# Reshaping a minibinder for a zinc-ribbon protein

A tryptophan near the start of the chain stands out in this site on a zinc-ribbon domain-containing protein from Sphingomonadaceae. The site also includes a helical stretch, strands bearing hydrophobic and basic side chains, and a proline-rich loop.

Target sequence: MSWSVRFKDLSDFGRYDANLMAFCWCGHKGVLDAHKVGRWFYCFRWNTTFEMLGMHLRCSRCGNHPKRWGPTPFPPDRPEWMASEQNWARLVRRLRG

Starting binder, with 72 residues and four helices: DDEEERAERAYRELARAYEAGGAPAAERLLAPVLDADEGFFNLLYFFMRARRAEHPELFEVMRRFVRERRAQ

In silico complex, binder last:
């Protein structure tokens, strides 16, 4: 079973307890909390199809979209995601109203 | 599809190692895979997770390997 076949949509990450790993052209990689990414995509009405996930991600070091991305069993990276916690509160408020 | 075939080959190799030398033998094969291509390692993890009923002990080797790397 190919990777893309099993992970067709962002919602599949929760089903397999997977986080989102992204690899940048600059060599940087990052692991994002898939639940929080899902909340962002939902808030902004972004396409959650697996193939489209990278279009809305940016490397924290160089600003480019990632070269590739996929599921990972490893835990999310700490600070960039945590620094967005304040923005998460705003996103939740938008979802409700 | 090439990555799925690669995952199948890696899985068979891990299973053979397990049958020959148990958990330590299979574990020794995992570190080079992770170091060489983390994206492929992740694919292999979920490939094995989906098939864990076929070889629960081998998947447990993979789970422990990941857990130990997370504890850094």
């Amino acid at each position: 079973m190919s990777w893309s076949v099993r992970f067709k949509d962002l919602s599949d990450f929760g089903r397999y307890d997977a986080n989102l790993m992204a690899f940048c052209w600059c060599g940087h990689k990052g692991v994002l909390d898939a639940h929080k990414v899902g909340r962002w995509f939902y808030c902004f009405r972004w396409n959650t199809t697996f193939e489209m996930l990278g279009m809305h991600l940016r490397c924290s070091r160089c600003g480019n979209h990632p070269k590739r991305w996929g599921p990972t069993p490893f835990p999310p990276d700490r600070p960039e995601w945590m620094a967005s916690e304040q923005n998460w509160a705003r996103l939740v408020r938008r979802l409700r109203g | 599809d090439d990555e799925e075939e690669r995952a199948e080959r890696a899985y068979r190799e891990l299973a053979r190692a397990y049958e020959a030398g148990g958990a330590p033998a299979a574990e020794r094969l995992l570190a080079p895979v992770l170091d060489a291509d983390e994206g492929f390692f992740n694919l292999l993890y979920f490939f094995m997770r989906a098939r864990r009923a076929e070889h629960p002990e081998l998947f447990e080797v993979m789970r422990r390997f990941v857990r130990e790397r997370r504890a850094q």

None of these binders was made or assayed, so all structures and outcomes are predictions. In each trial, a script applied substitutions to the current lead, the best design up to that point.

## Trial 1: F47I/R49I

In the binder's third helix, Phe47 grazed target Met1 and Arg49 rested against target Tyr16. With isoleucine at both positions, predicted affinity fell, and the starting design remained the current lead.

Ile47 only brushed target Trp3, Ile49 found no stable partner, and binder Leu43 lost its contact with Trp3. Isoleucine may have been too short to reach Tyr16, although either substitution could have caused the loss.

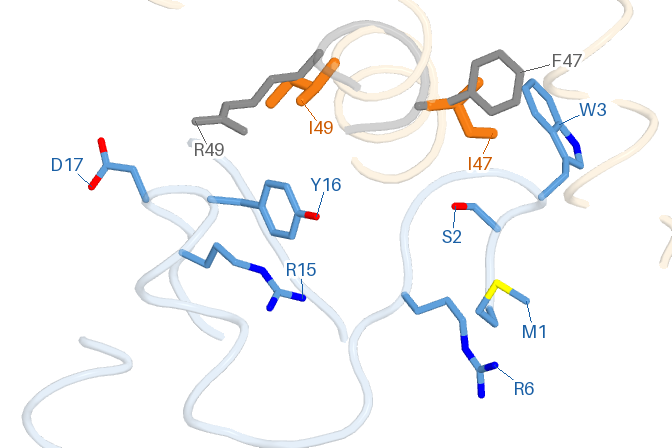
F47I/R49I, with old side chains gray, new ones orange and target residues blue, including Met1, Trp3 and Tyr16. Throughout, dashed lines are the polar contacts of just the one model drawn; a bond that most other predictions lack is treated as absent in the text.

## Trial 2: L43Q/F46Y

Binder Leu43 touched target Trp3, while Phe46 sat in a pocket formed by target Phe7, Tyr16, Ala18, Pro71, Thr72 and Pro73. The variant scored about level with the current lead and was not kept.

Gln43 stayed against Trp3 and hydrogen-bonded to target Ser2. Tyr46 lost Tyr16 but bonded to the Thr72 backbone. The pocket apparently tolerated a similar ring, and new hydrogen bonds often gain little because they replace bonds to water.

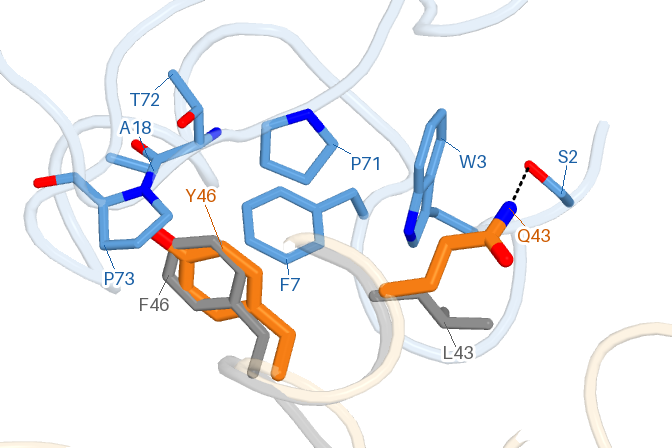
L43Q/F46Y with target Ser2, Trp3, Phe7 and Thr72.

## Trial 3: L43D/Y45R/F46W

Along the binder's third helix, Leu43 met target Trp3, Tyr45 lay against target Pro73, and Phe46 occupied the pocket. The predicted effect was strongly negative, and the current lead stood.

The variant could not be placed reliably on the target, so there were no contacts to interpret. Crowding by tryptophan and new charges beside hydrophobic surfaces were both possible causes.

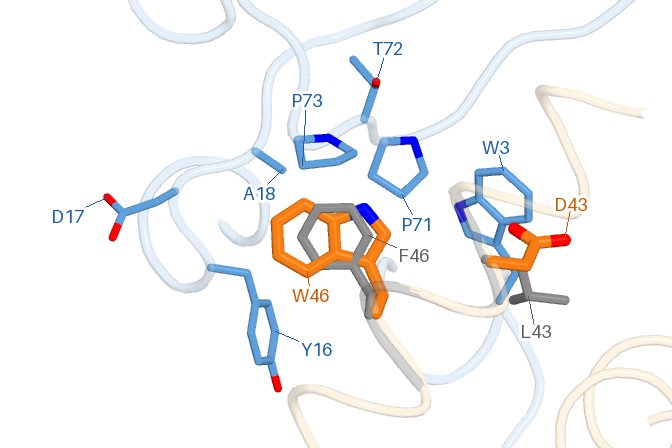
L43D and F46W laid onto the earlier design's pose, with target Trp3, Tyr16 and Pro73.

## Trial 4: E4G/L34H/G39E

Binder Glu4 touched target Met1 and Ser2, hydrogen-bonding to the latter's backbone. Leu34, in the second helix, leaned on target Phe74, and Gly39, in the third, scarcely reached target Phe23 and Arg68. Predicted affinity rose, and the variant became the current lead.

Gly4 made no lasting contact, and His34 kept Phe74. Glu39 lay against Phe23 and formed a salt bridge with Arg68. Glutamate plausibly suited this patch by offering methylene groups to the ring and a negative charge to the arginine, though its share of the gain was not isolated.

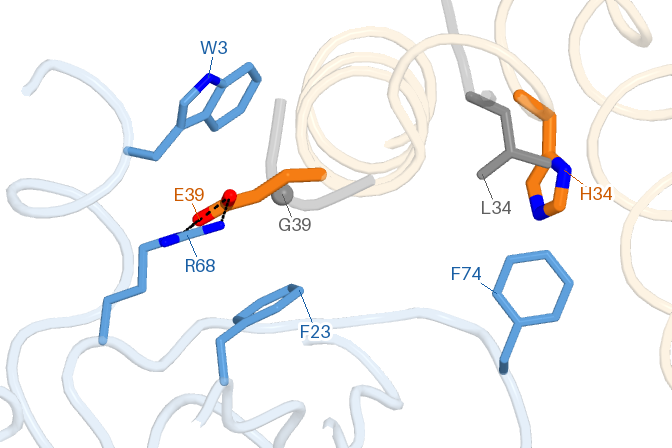
L34H and G39E with target Phe23, Arg68 and Phe74.

## Trial 5: F46I/F47Y/R49L

In the current lead, Phe46 filled the pocket, Phe47 had no consistent partner, and Arg49 touched target Tyr16 while pairing with target Asp17. This variant scored far below the lead and was dropped.

Ile46 touched target Val5, Phe7, Tyr16 and Pro71 but no longer reached Trp3, Ala18, Thr72 or Pro73. Tyr47 skimmed target Trp3 and Val5, and Leu49 kept Tyr16 without the salt bridge. An underfilled pocket and the missing charge pair probably both hurt.

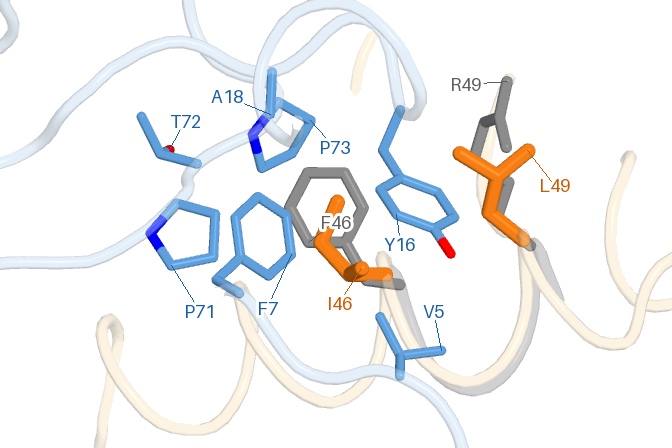
F46I and R49L with target Phe7, Tyr16, Ala18 and Pro71.

## Trial 6: A7I/F47A

Neither Ala7, in the binder's first helix, nor Phe47 engaged the target consistently. The predicted effect was positive, and both substitutions were carried forward.

Ile7 and Ala47 both settled against target Trp3, which binder Leu43 released. Binder Asp1 gained a hydrogen bond to target Ser2, while binder Glu3 and the Gly4 backbone bonded to target Ser4. Adding bulk on one helix and removing it from another may have made a better seat for the tryptophan.

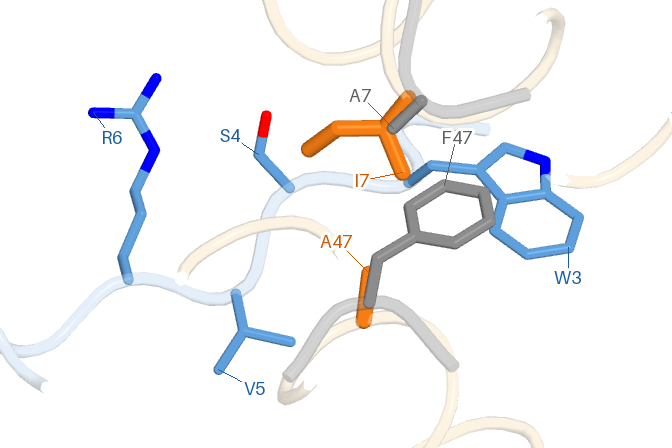
A7I/F47A with target Trp3, Ser4 and Val5.

## Trial 7: G4M/E38Y/F46V

The backbone of binder Gly4 bonded to target Ser4, Glu38 touched target Met21 and paired with target Lys29, and Phe46 held the pocket. Predicted affinity fell sharply, leaving the current lead in place.

Met4 reached target Trp3, but the hydrogen bonds to target Ser2 and Ser4 disappeared. Tyr38 kept both neighbours without the salt bridge, and Val46 retained only target Phe7 and Tyr16. As in trial 5, a branched side chain seemed unable to span the pocket as a ring did.

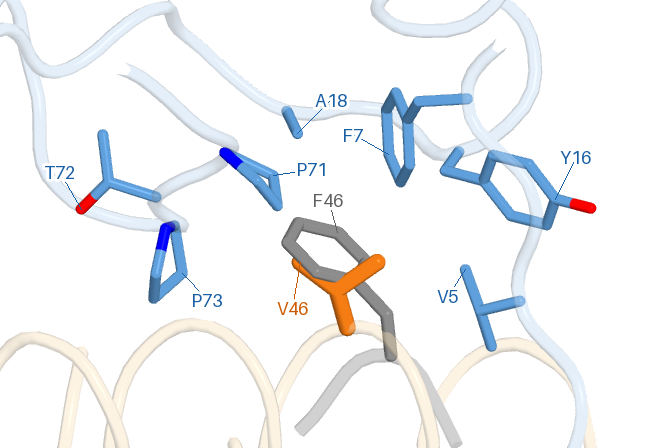
F46V with target Phe7, Tyr16, Ala18 and Pro73.

## Trial 8: D1L/R69M

Binder Asp1 hydrogen-bonded to target Ser2, and Arg69, in the fourth helix, lay against target Phe74. Predicted affinity was essentially unchanged, and neither substitution was kept.

Leu1 lost the bond, while Met69 preserved the packing. A bond at a flexible chain end was probably worth little, and methionine could plausibly stand in for arginine's hydrocarbon stem.

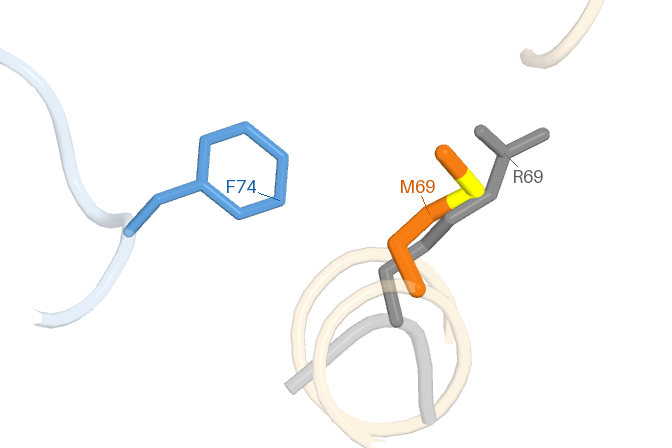
R69M with target Phe74.

## Trial 9: D1H/G4D/F41M

Binder Asp1 and Gly4 bonded to target Ser2 and Ser4 respectively, and Phe41, in the third helix, met target Phe74. The variant scored below the current lead and was set aside.

Asp4 bonded to both serines, but His1 and Met41 had no stable partners, and binder Glu3 lost Ser4. Giving up the aromatic contact with Phe74 may have outweighed the new polar bonds.

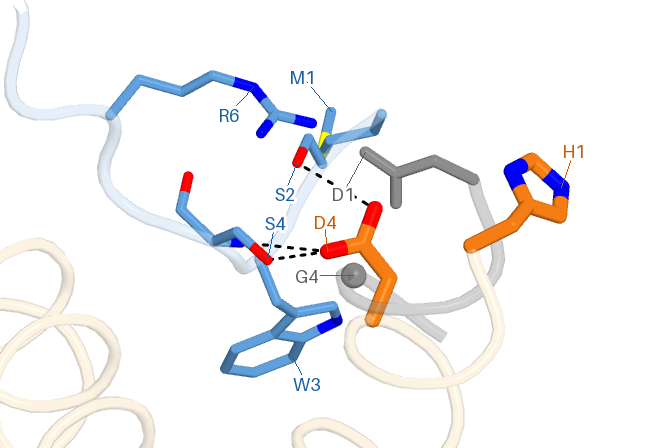
D1H and G4D with target Ser2, Trp3 and Ser4.

## Trial 10: I7F/F41I

Binder Ile7 rested on target Trp3, and binder Phe41 on target Phe74. Exchanging their side chains had a negative predicted effect, so the current lead stayed.

Each new residue kept the same partner, but the binder's N-terminal hydrogen bonds to target Ser2 and Ser4 vanished. The larger ring at position 7 may have displaced the target's tail, and isoleucine may have matched Phe74 less well.

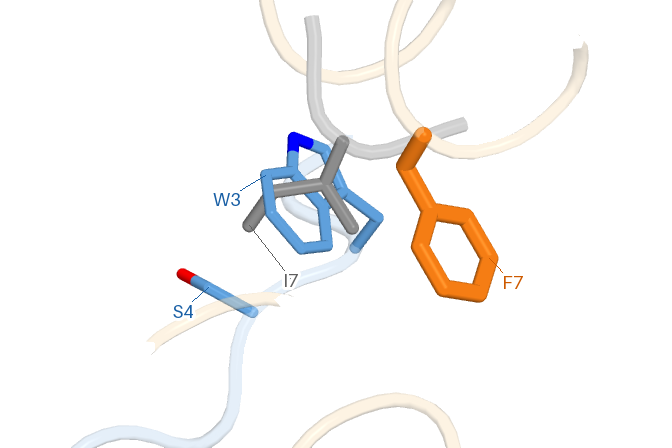
I7F with target Trp3 and Ser4.

## Trial 11: H55N/R70A

His55, in a binder loop, had no regular contact with the target, while Arg70, in the fourth helix, touched target Pro75. The variant scored above the current lead and replaced it.

Asn55 also stayed out of the interface, and Ala70 still touched Pro75. The contacts did not explain this gain.

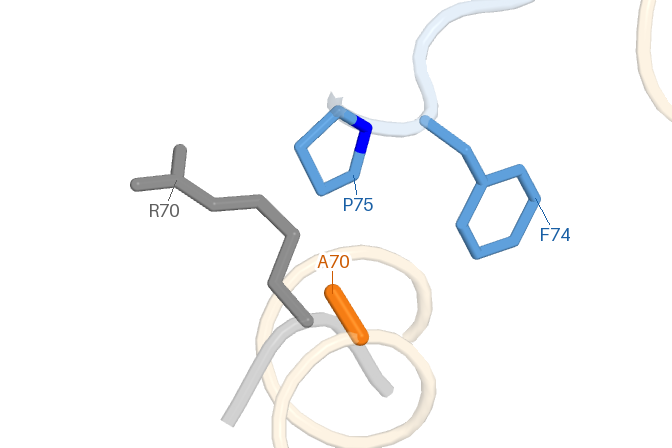
R70A with target Phe74 and Pro75.

## Trial 12: E8Q/E38R

Binder Glu8 lay against target Trp3, and Glu38 touched target Met21 while forming a salt bridge with target Lys29. The predicted effect was roughly neutral, and the current lead was retained.

Gln8 and Arg38 preserved the packing, but the salt bridge was gone. Since even a charge reversal was tolerated, that bridge probably contributed little, although new contacts from binder Asn42 and Phe46 may have compensated.

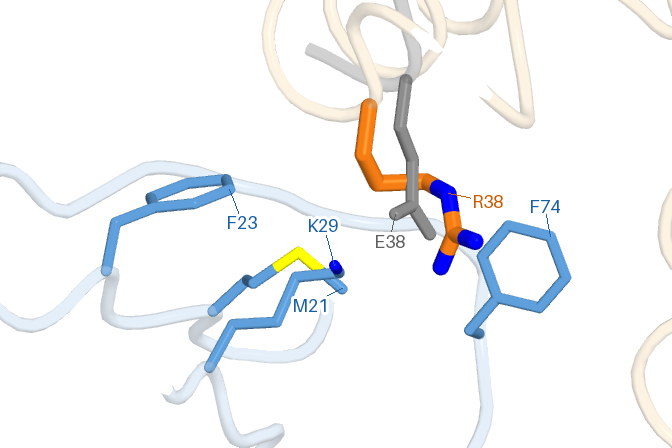
E38R with target Met21, Phe23 and Lys29.

## Trial 13: A47K/R49Y

Binder Ala47 adjoined target Trp3. Arg49 lay along target Tyr16, hydrogen-bonded to its backbone and paired with target Asp17. Predicted affinity fell, and the variant was discarded.

Lys47 kept Trp3 and bonded to its backbone, but the binder's bonds to target Ser4 were lost. Tyr49 touched Tyr16 with neither of arginine's polar interactions, suggesting that packing alone was a poor replacement.

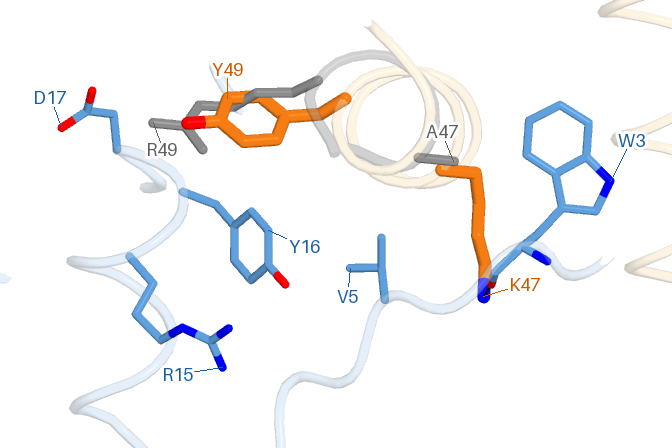
A47K/R49Y with target Trp3, Tyr16 and Asp17.

## Trial 14: E3L/E39G

Binder Glu3 bonded to target Ser4, while Glu39 touched target Phe23 and paired with target Arg68. These substitutions had a negative predicted effect and were not adopted.

Leu3 found no partner, binder Gly4 also lost Ser4, and Gly39 hardly reached Phe23 or Arg68. This partial reversal of trial 4 supported a role for Glu39, though the lost serine bonds could also have mattered.

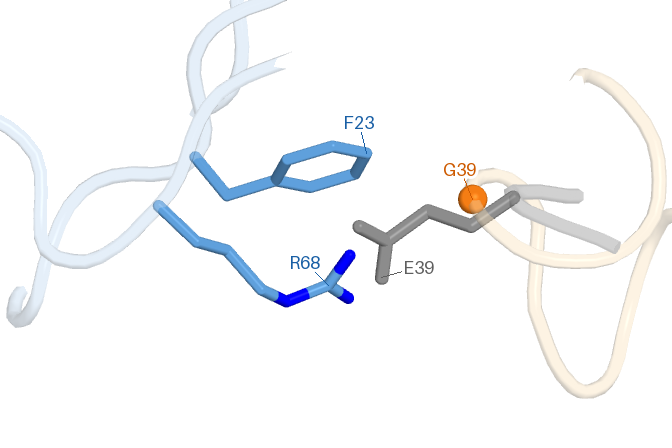
E39G with target Phe23 and Arg68.

## Trial 15: F41W/N42K

Binder Phe41 met target Phe74, and Asn42 fitted against target Thr72 and Pro73, hydrogen-bonding to the threonine. Predicted affinity fell steeply, and the current lead held.

Trp41 covered Pro73 and Phe74, while Lys42 kept the packing but lost the hydrogen bond. Binder His34 left Phe74, and the bonds to target Ser4 disappeared. Two larger side chains may have disturbed a close fit along the proline-rich loop.

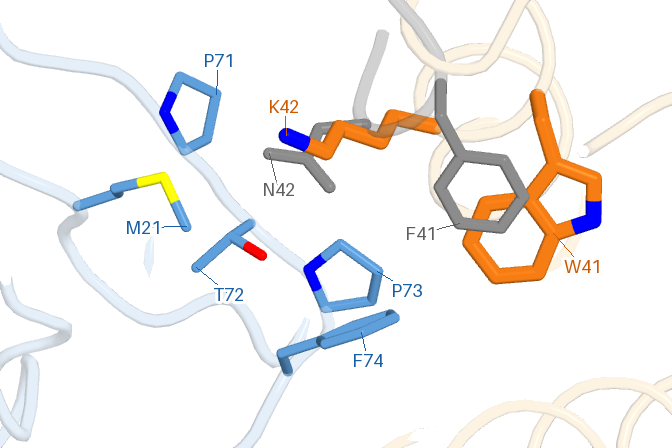
F41W/N42K with target Thr72, Pro73 and Phe74.

## Trial 16: E38Y/R49W

Binder Glu38 engaged target Met21 and Lys29, and Arg49 engaged target Tyr16 and Asp17. With aromatic residues at both positions, the variant scored below the current lead and was not kept.

Tyr38 touched Met21, Lys29 and target Phe74, and Trp49 touched Tyr16. Both salt bridges were lost, along with the hydrogen bonds to target Tyr16 and Ser4. Given the tolerance at position 38 in trial 12, losing Arg49 was the likelier cause.

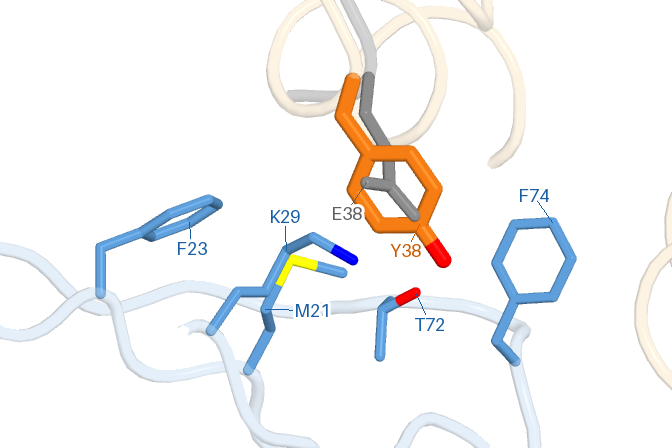
E38Y with target Met21, Lys29 and Phe74.

## What this target wants from a binder

The best design came from trial 11. It carried E4G/A7I/L34H/G39E/F47A/H55N/R70A and scored far above the start, with a confidently predicted interface.

Final sequence: DDEGERIERAYRELARAYEAGGAPAAERLLAPVHDADEEFFNLLYFAMRARRAENPELFEVMRRFVRERAAQ

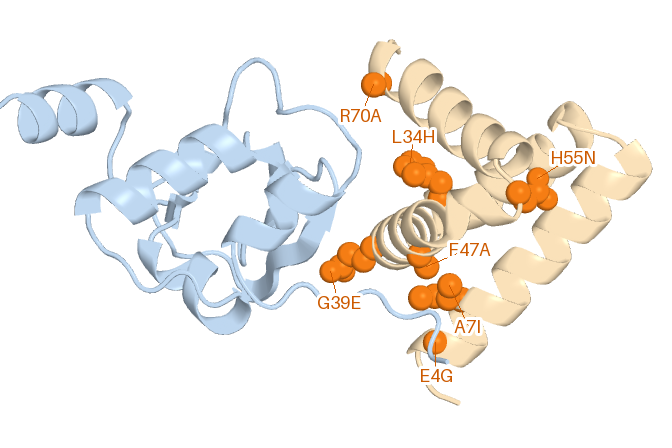
The final complex, with the target pale blue, the binder pale orange and side chains that differ from the start as orange spheres.

Because substitutions always came in groups, preferences at single positions are inferences. The predictions favored an interface centred on the binder's third helix, with phenylalanine at position 46 in the pocket, where tyrosine was also tolerated. Binder Phe41, Asn42 and Tyr45 followed the target loop from Thr72 to Phe74, supplying aromatic packing and a hydrogen bond. On the flanks, the favored residues combined packing with a complementary charge: Glu39 for target Phe23 and Arg68, and Arg49 for target Tyr16 and Asp17.

Around target Trp3, the predictions favored binder Ile7 paired with a small Ala47, with binder Glu3 and Gly4 bonding to target Ser4. Binder positions 1, 8 and 69 appeared more permissive, and position 38 accepted arginine.

The predictions argued against branched side chains or tryptophan at position 46, against replacing Phe41 or Asn42, and against trading the polar interactions of Arg49 for hydrophobic bulk.